# Side-chain replacements in a minibinder against a Verrucomicrobiota response regulator

Target, a response regulator from Verrucomicrobiota (possibly a single domain of it): MPTRILAVDDEPEITDLIRYHLTRAGYEVDTAANGWEALAAIQQNRPDLMLLDLMLPDLDGFGVCEILRREVTTATIPIVIISAWASPDSRNLGLELGALDYITKPFSPRVLVERVNRLTAQRADRAAK

Starting binder, 66 residues: SFEREYGELAERAQVVYNQIVALYRFLRTPGGEDPEAAAETRAEIRELNAENREIHRQMKALEAAQ

This is the structural model for those sequences.
């Protein structure tokens, strides 16, 4: 059963790029264009990892993190933030809200795949123990 | 020029984004536990997010015109 990734970004060019490269790497990729859609997608089919843009319409990525961390069933979903903003304050807030990693845009697809591979391998190792 | 317009939009986006971060940090303080203050703060975050979305749209339009 392939590892499931949810990619959340309101730019279809970004979600298309992420889907293309991660599908080729063997992942099953779902997409959402906004924070509320992401929350609905999580309820329908819990992802193994979420790639989350901060600049979303209405419910931003920080708000998504807050909501997910409140509930036991979603609080442990691994989140990697992908954002155009690389300020220390925004990075620190994302990590405080429970994100595992923070990737700045523009990003290399190769680097994205490598980080996703590493994170999913680490979690698979822990689950096997 | 494209360079000037893009730079001005990028600066505005950074200011708006810093304001959003500050508001989320306020929500994590005891002051942010007050329901009326929290509701007002989240309404302000929504307005700033809408402004950032518009700035980002304009930046994309400039990039596409290159």
């Amino acid at each position: 059963m392939p590892t499931r990734i949810l990619a959340v970004d309101d730019e279809p060019e970004i979600t298309d790029l992420i889907r293309y490269h991660l599908t080729r790497a063997g992942y099953e990729v779902d997409t959402a264009a906004n924070g509320w859609e992401a929350l609905a997608a999580i309820q329908q089919n819990r992802p193994d990892l979420m790639l989350l843009d901060l600049m979303l319409p209405d419910l931003d990525g920080f708000g998504v993190c807050e909501i997910l961390r409140r509930e036991v069933t979603t609080a442990t979903i691994p989140i990697v933030i992908i954002s155009a903003w690389a300020s220390p304050d925004s990075r620190n807030l994302g990590l405080e809200l429970g994100a595992l990693d923070y990737i700045t845009k523009p990003f290399s697809p190769r680097v994205l795949v490598e980080r996703v591979n590493r994170l999913t391998a680490q979690r698979a190792d822990r689950a096997a123990k | 020029s494209f360079e000037r317009e893009y730079g001005e939009l990028a600066e505005r986006a950074q200011v708006v984004y810093n304001q959003i971060v500050a508001l989320y940090r306020f929500l994590r303080t005891p002051g942010g536990e007050d329901p009326e203050a929290a509701a007002e703060t989240r309404a302000e975050i929504r307005e700033l997010n809408a402004e950032n979305r518009e700035i980002h749209r304009q930046m994309k339009a400039l990039e596409a015109a290159q």

The site combined helices and loops. The target's helices presented nonpolar F62 and L93 among charged E66, R70, D89 and E96, while its loops supplied M55, P57, W85 and the acidic E11, D58 and D60. Helix 1 of the binder laid Y17, V21 and Y24 across the surface around target F62, with R25 and R28 reaching target E96. Helix 2 contributed R42, N49, R53 and K60.

All structures and binding outcomes described here came from computation, not measurement. Each mutant was built from and compared with the working design, the best one up to that point.

## R25V

With R25V introduced, the predicted affinity for the target held steady. Binder R25 had formed a salt bridge with target E96 and a hydrogen bond to the backbone of target D89. Valine made no lasting contact, and binder Y24 lost its packing against target G63. The arginine appeared dispensable, perhaps because binder R28 also paired with target E96. The starting sequence remained the working design.

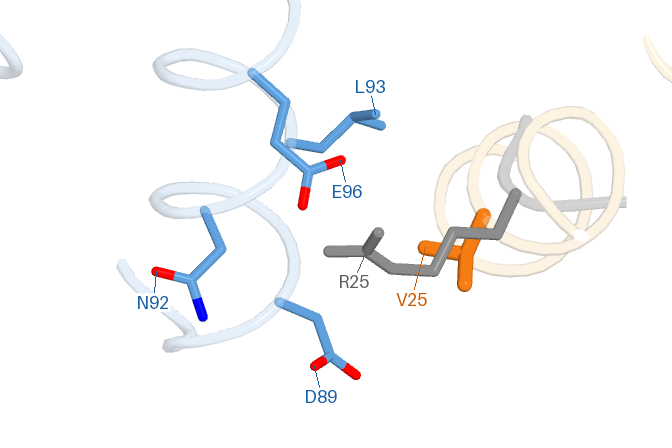
Binder R25V near target D89, L93 and E96, with the old side chain in gray, the new one in orange and target residues in blue. Here and below, any dashes link polar atoms that lie close in one sampled model; some don't hold up in repeat predictions, and the text doesn't count them.

## V21L/N49D/H56E

The binder with V21L/N49D/H56E was a weaker predicted hit than the working design and was dropped. Binder V21 had rested on target F62 and D89, N49 had hydrogen-bonded to target D60, and H56 had grazed target M55. The mutant could not be placed reliably. An aspartate facing target D60 may have been repelled, although no replacement was isolated.

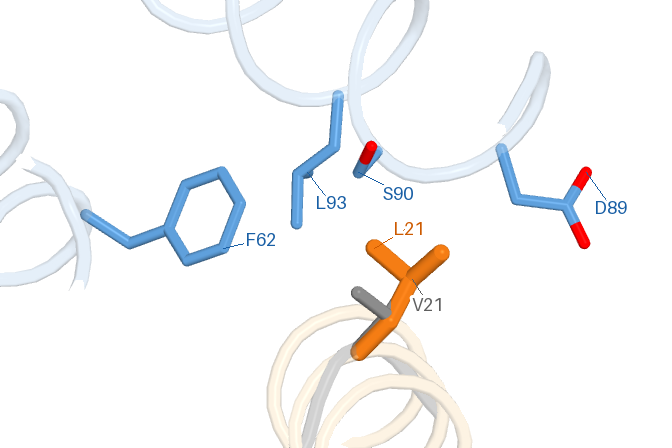
Binder V21L, laid onto the earlier design's pose, beside target F62, D89, S90 and L93.

## R28K/R42D/N52E

R28K/R42D/N52E was predicted to be detrimental to binding relative to the working design. Binder R28 and R42 had formed salt bridges with target E96 and E66, respectively, while N52 lay at the edge of target M55 and W85. No dependable binding mode emerged, and the mutant was discarded. Reversing the charge opposite target E66 was a plausible cause, but could not be separated from the other changes.

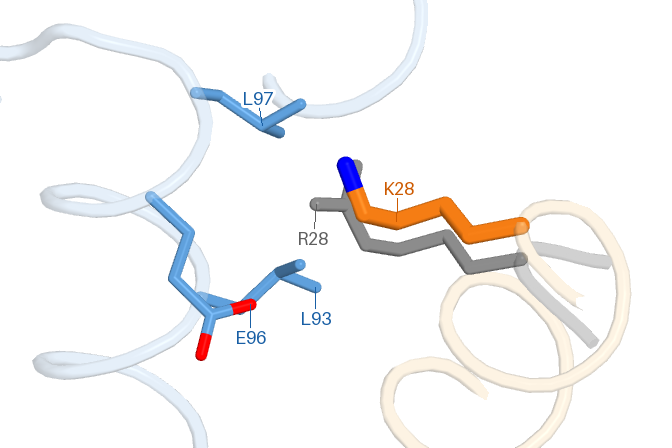
Binder R28K with target L93, E96 and L97.

## R25P

In essence, R25P pushed predicted binding downward and was rejected. The complex became too uncertain to describe. Valine had already shown that the bonds to target D89 and E96 could be spared, so the likelier cause was proline itself, which lacks a backbone amide hydrogen and could have distorted binder helix 1.

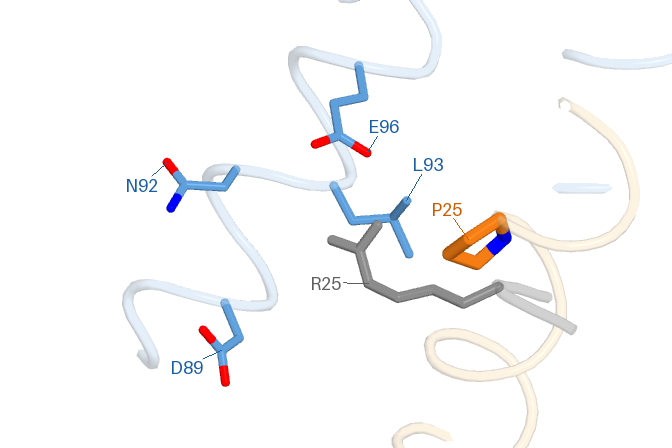
Binder R25P near target D89, N92, L93 and E96.

## A13I/V21N/N49H

With A13I/V21N/N49H introduced, the computed affinity fell. Binder A13 had only brushed target W85, whereas V21 had covered target F62 and N49 had bonded to target D60. The mutant found no convincing position and was set aside. Polar asparagine may have suited the surface at target F62 poorly, though either bulkier replacement could also have interfered.

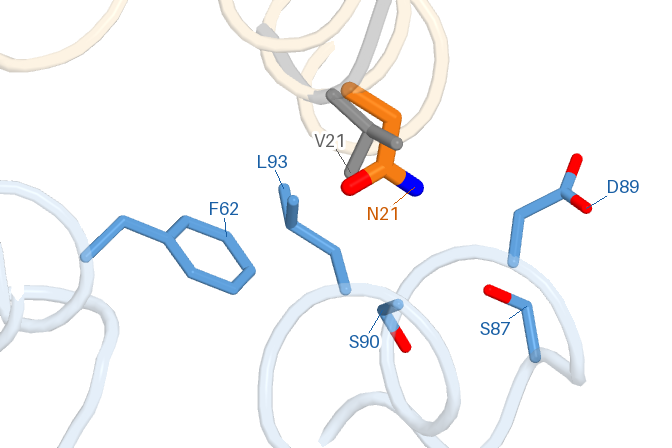
Binder V21N, superimposed on the earlier design's pose, near target F62, D89, S90 and L93.

## R53M

The binder with R53M was a stronger predicted hit than the working design. Arginine at this helix 2 position had leaned on target P57; methionine kept that contact and also reached target M55. A flexible, uncharged side chain probably matched these nonpolar loop residues better. The mutant became the working design.

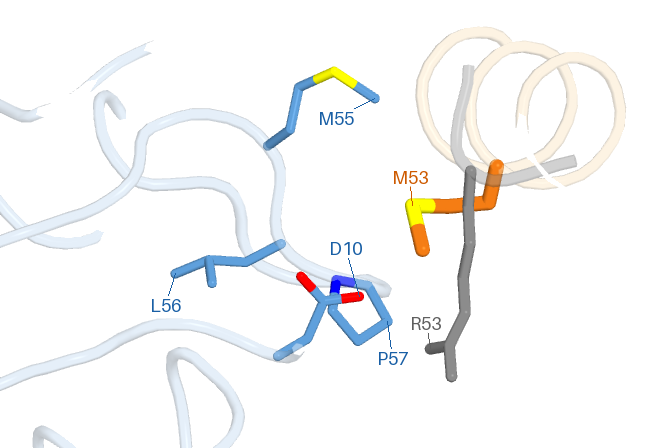
Binder R53M beside target M55, L56 and P57.

## H56F

Relative to the working design, H56F was expected to be detrimental to binding. Histidine, on helix 2, had made only glancing contact with target E11, whereas phenylalanine settled against target M55. This apparently suitable nonpolar pairing did not explain the decline. The working design kept its histidine.

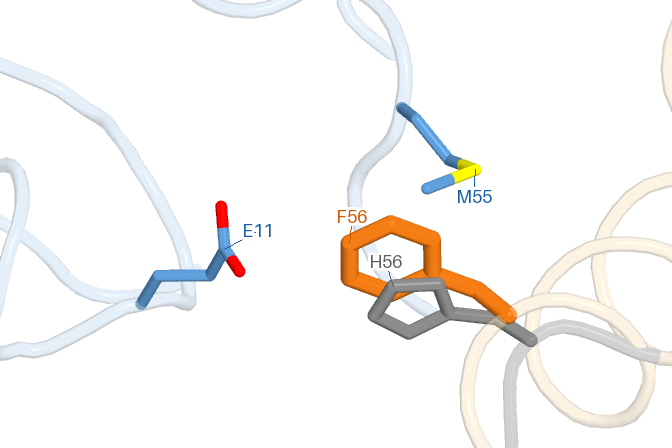
Binder H56F with target E11 and M55.

## R42G

R42G drove modelled binding downward and was not retained. Binder R42 had paired with target E66, despite lying near the like charge of target R70. With glycine, no trustworthy pose was obtained. Removing the side chain eliminated the salt bridge and may also have loosened helix 2, since glycine favors helices poorly.

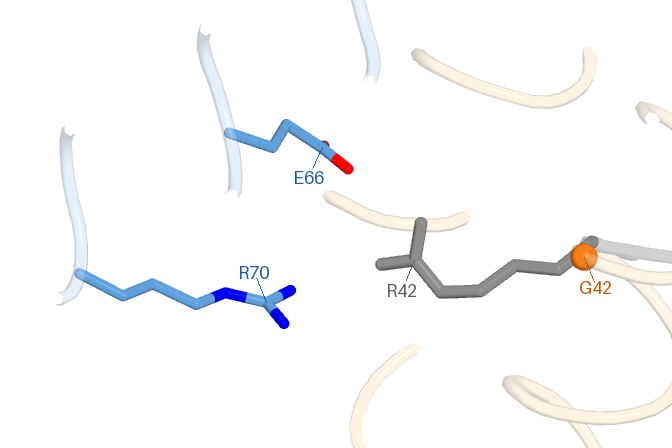
Binder R42G opposite target E66 and R70.

## Y17Q

With Y17Q introduced, the predicted affinity rose sharply. Tyrosine, on helix 1, had lain against target W85 and S90, and the smaller glutamine retained only the tryptophan contact. Elsewhere, binder I20 gained packing against target W85, and binder R46 formed a salt bridge with target D58. Binder N49 exchanged its contacts with target D60 for a hydrogen bond to the backbone of target L56, while binder R25 lost a salt bridge with target D89.

Because contacts changed on both helices, removing the bulky ring may have let the whole binder seat differently. Y17Q joined R53M in the working design.

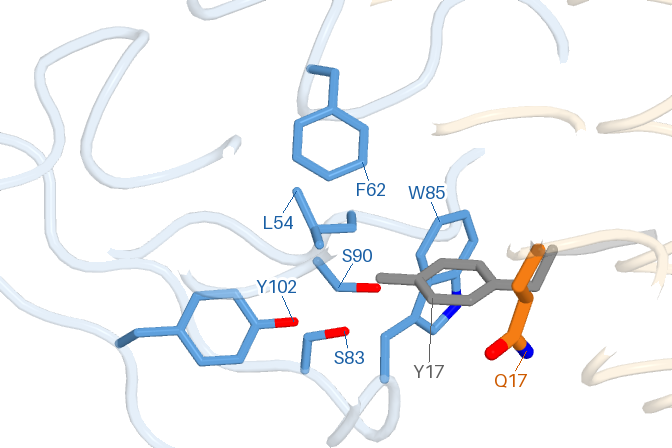
Binder Y17Q among target F62, W85 and S90.

## I20F/N49R/N52M

The binder with I20F/N49R/N52M was a weaker computed hit than the working design and was abandoned. Locally it looked promising: F20 extended from target W85 to target D60 and F62, and M52 lay against target M55 and W85, which asparagine had scarcely reached. R49 gave up the bond to the backbone of target L56 but gained a salt bridge with target D60.

However, binder R46 lost its salt bridge with target D58, and binder M53 lost contact with target L56. The larger side chains may have displaced interactions more useful than those they added.

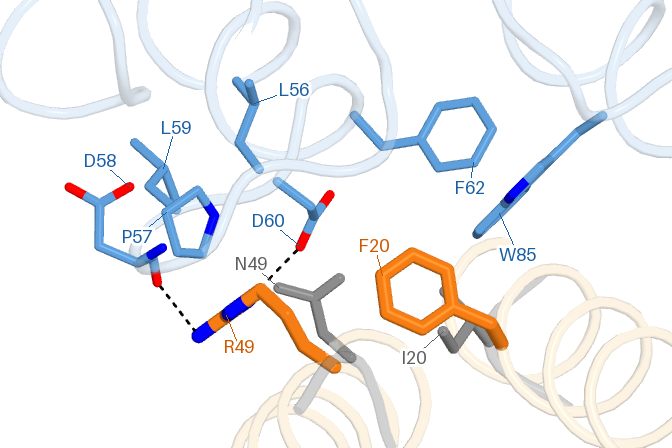
Binder N49R and I20F with target L56, D58, D60, F62 and W85.

## Y24I/L27E/R42K

Y24I/L27E/R42K was predicted to be strongly detrimental to binding. Binder Y24 had nestled against target D60, F62, G63, E66 and L93, hydrogen-bonding to D60 and the G63 backbone. Binder L27 had skimmed target E66, the partner of binder R42. The mutant had no reliable placement and was discarded. Losing the tyrosine was a likely cause, although glutamate near target E66 or the shorter lysine could have contributed.

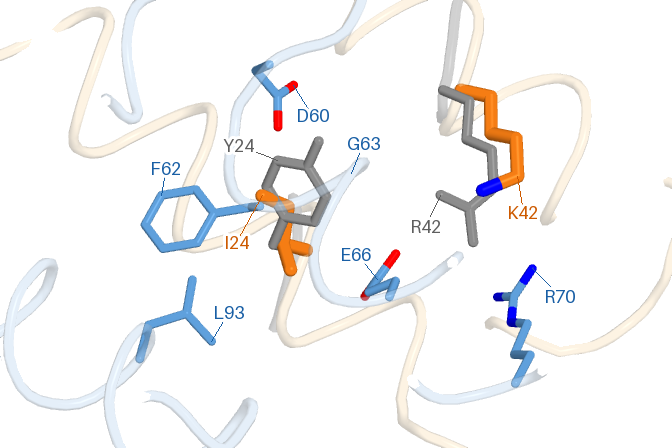
Binder Y24I and R42K with target D60, F62, G63, E66, R70 and L93.

## Y24L

On its own, Y24L pushed predicted binding steeply downward, again leaving no well-defined complex. Leucine preserved hydrophobicity but offered neither a flat ring for the surface around target F62 nor a hydroxyl for target D60 and G63. This mutant isolated the importance of binder Y24, without distinguishing ring from hydroxyl. Tyrosine stayed.

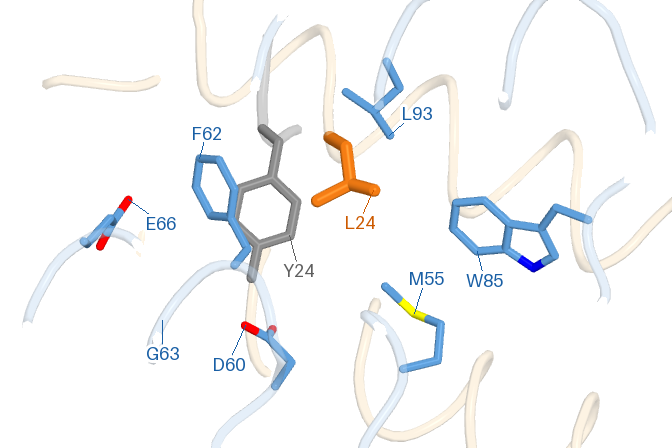
Binder Y24L beside target D60, F62, G63, E66 and L93.

## Q17E

With Q17E introduced, the modelled affinity was essentially unchanged. Glutamate remained against target W85 and added hydrogen bonds to target S87 and S90, while binder R25 lost its bond to the backbone of target D89. That loss, or the cost of stripping water from a charged group, may have offset the gains. The working design kept glutamine.

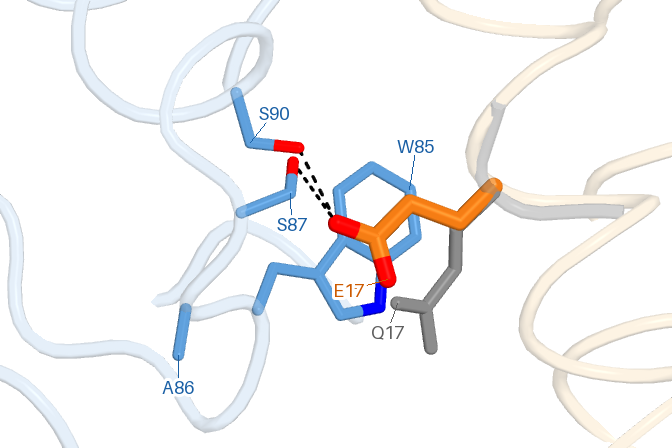
Binder Q17E near target W85, S87 and S90.

## V16A

The binder with V16A was predicted to be a hit comparable to the working design. Neither side chain engaged the target consistently from this helix 1 position. Binder A13, Q14 and Q17 gained interactions with target W85, while binder I20 lost its own and binder R25 released the backbone of target D89. These shifts apparently balanced, and V16A was not carried forward.

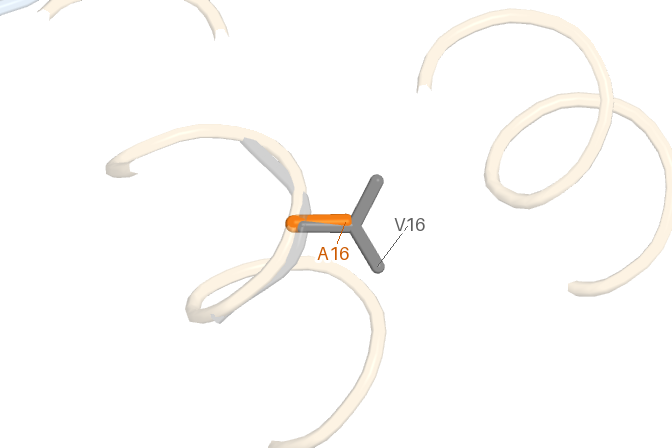
Binder V16A, with no target residue close enough to be drawn.

## R28K

R28K was expected to be neutral for binding and was not adopted. Arginine had formed a salt bridge with target E96 and rested on target L97; lysine made only marginal contact with these and target L93. Binder R25 again lost its bond to the backbone of target D89. The tolerance suggested that R42D or N52E lay behind the earlier decline of R28K/R42D/N52E, although the background had since changed.

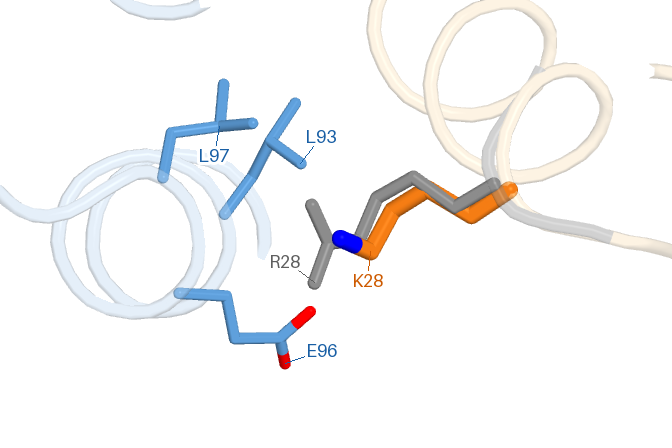
Binder R28K alongside target L93, E96 and L97.

## V21I/R42Y/H56F

Taken together, V21I/R42Y/H56F pushed predicted binding upward, and the mutant became the working design. I21 kept valine's contacts with target D89, S90 and L93 but traded target F62 for W85. Y42 hydrogen-bonded to both target E66 and R70, replacing a salt bridge that had come with nearby repulsion. F56 lay against target M55, as histidine had by this stage, and also reached target A84. Binder R25 lost its bond to the backbone of target D89, and binder R28 its salt bridge with target E96.

No single replacement could be credited. H56F alone had been unfavorable in an earlier background, so it either depended on its surroundings or was outweighed by its companions.

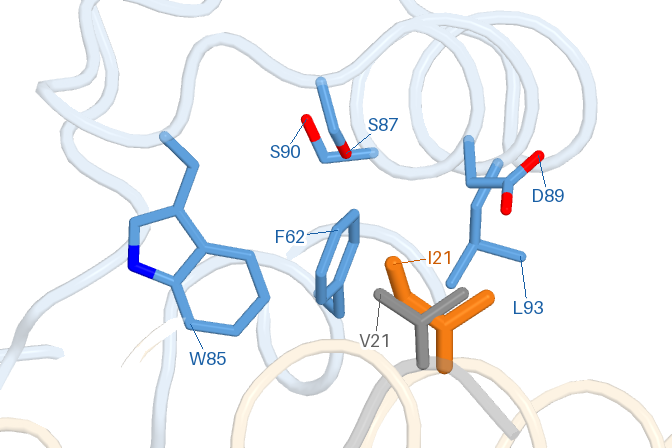
Binder V21I among target F62, W85, D89, S90 and L93.

## The design carrying Y17Q/V21I/R42Y/R53M/H56F

The best design overall had this sequence: SFEREYGELAERAQVVQNQIIALYRFLRTPGGEDPEAAAETYAEIRELNAENMEIFRQMKALEAAQ

It was predicted to bind far better than the starting binder, and its interface was modelled with confidence.

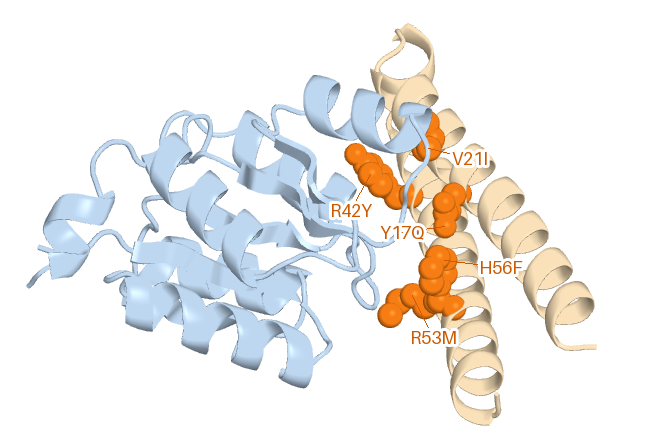
The whole final complex, with the target in pale blue, the binder in pale orange and side chains that differ from the start as orange spheres.

## What the predictions favored

On binder helix 1, the predictions most clearly favored tyrosine at position 24, combining packing around target F62 and L93 with hydrogen bonds to target D60 and G63. Beside target W85, they preferred glutamine or glutamate to tyrosine at position 17, accompanied by aliphatic side chains at 20 and 21. The salt bridges from binder R25 and R28 to target E96 each appeared individually expendable.

On helix 2, they favored methionine at position 53 against the target's M55–P57 loop. Position 42 accommodated arginine or tyrosine, both able to bond with target E66. The best design also kept N49 against the backbone of target L56, N52 against target W85 and K60 paired with target E11. Its I21, Y42 and F56 were supported only as a set.

The predictions argued against leucine at binder position 24, proline at 25 and glycine at 42. Less certainly, because the replacements came in groups, they disfavored acidic side chains facing target D60 or E66 and simultaneous enlargement of binder positions 20, 49 and 52.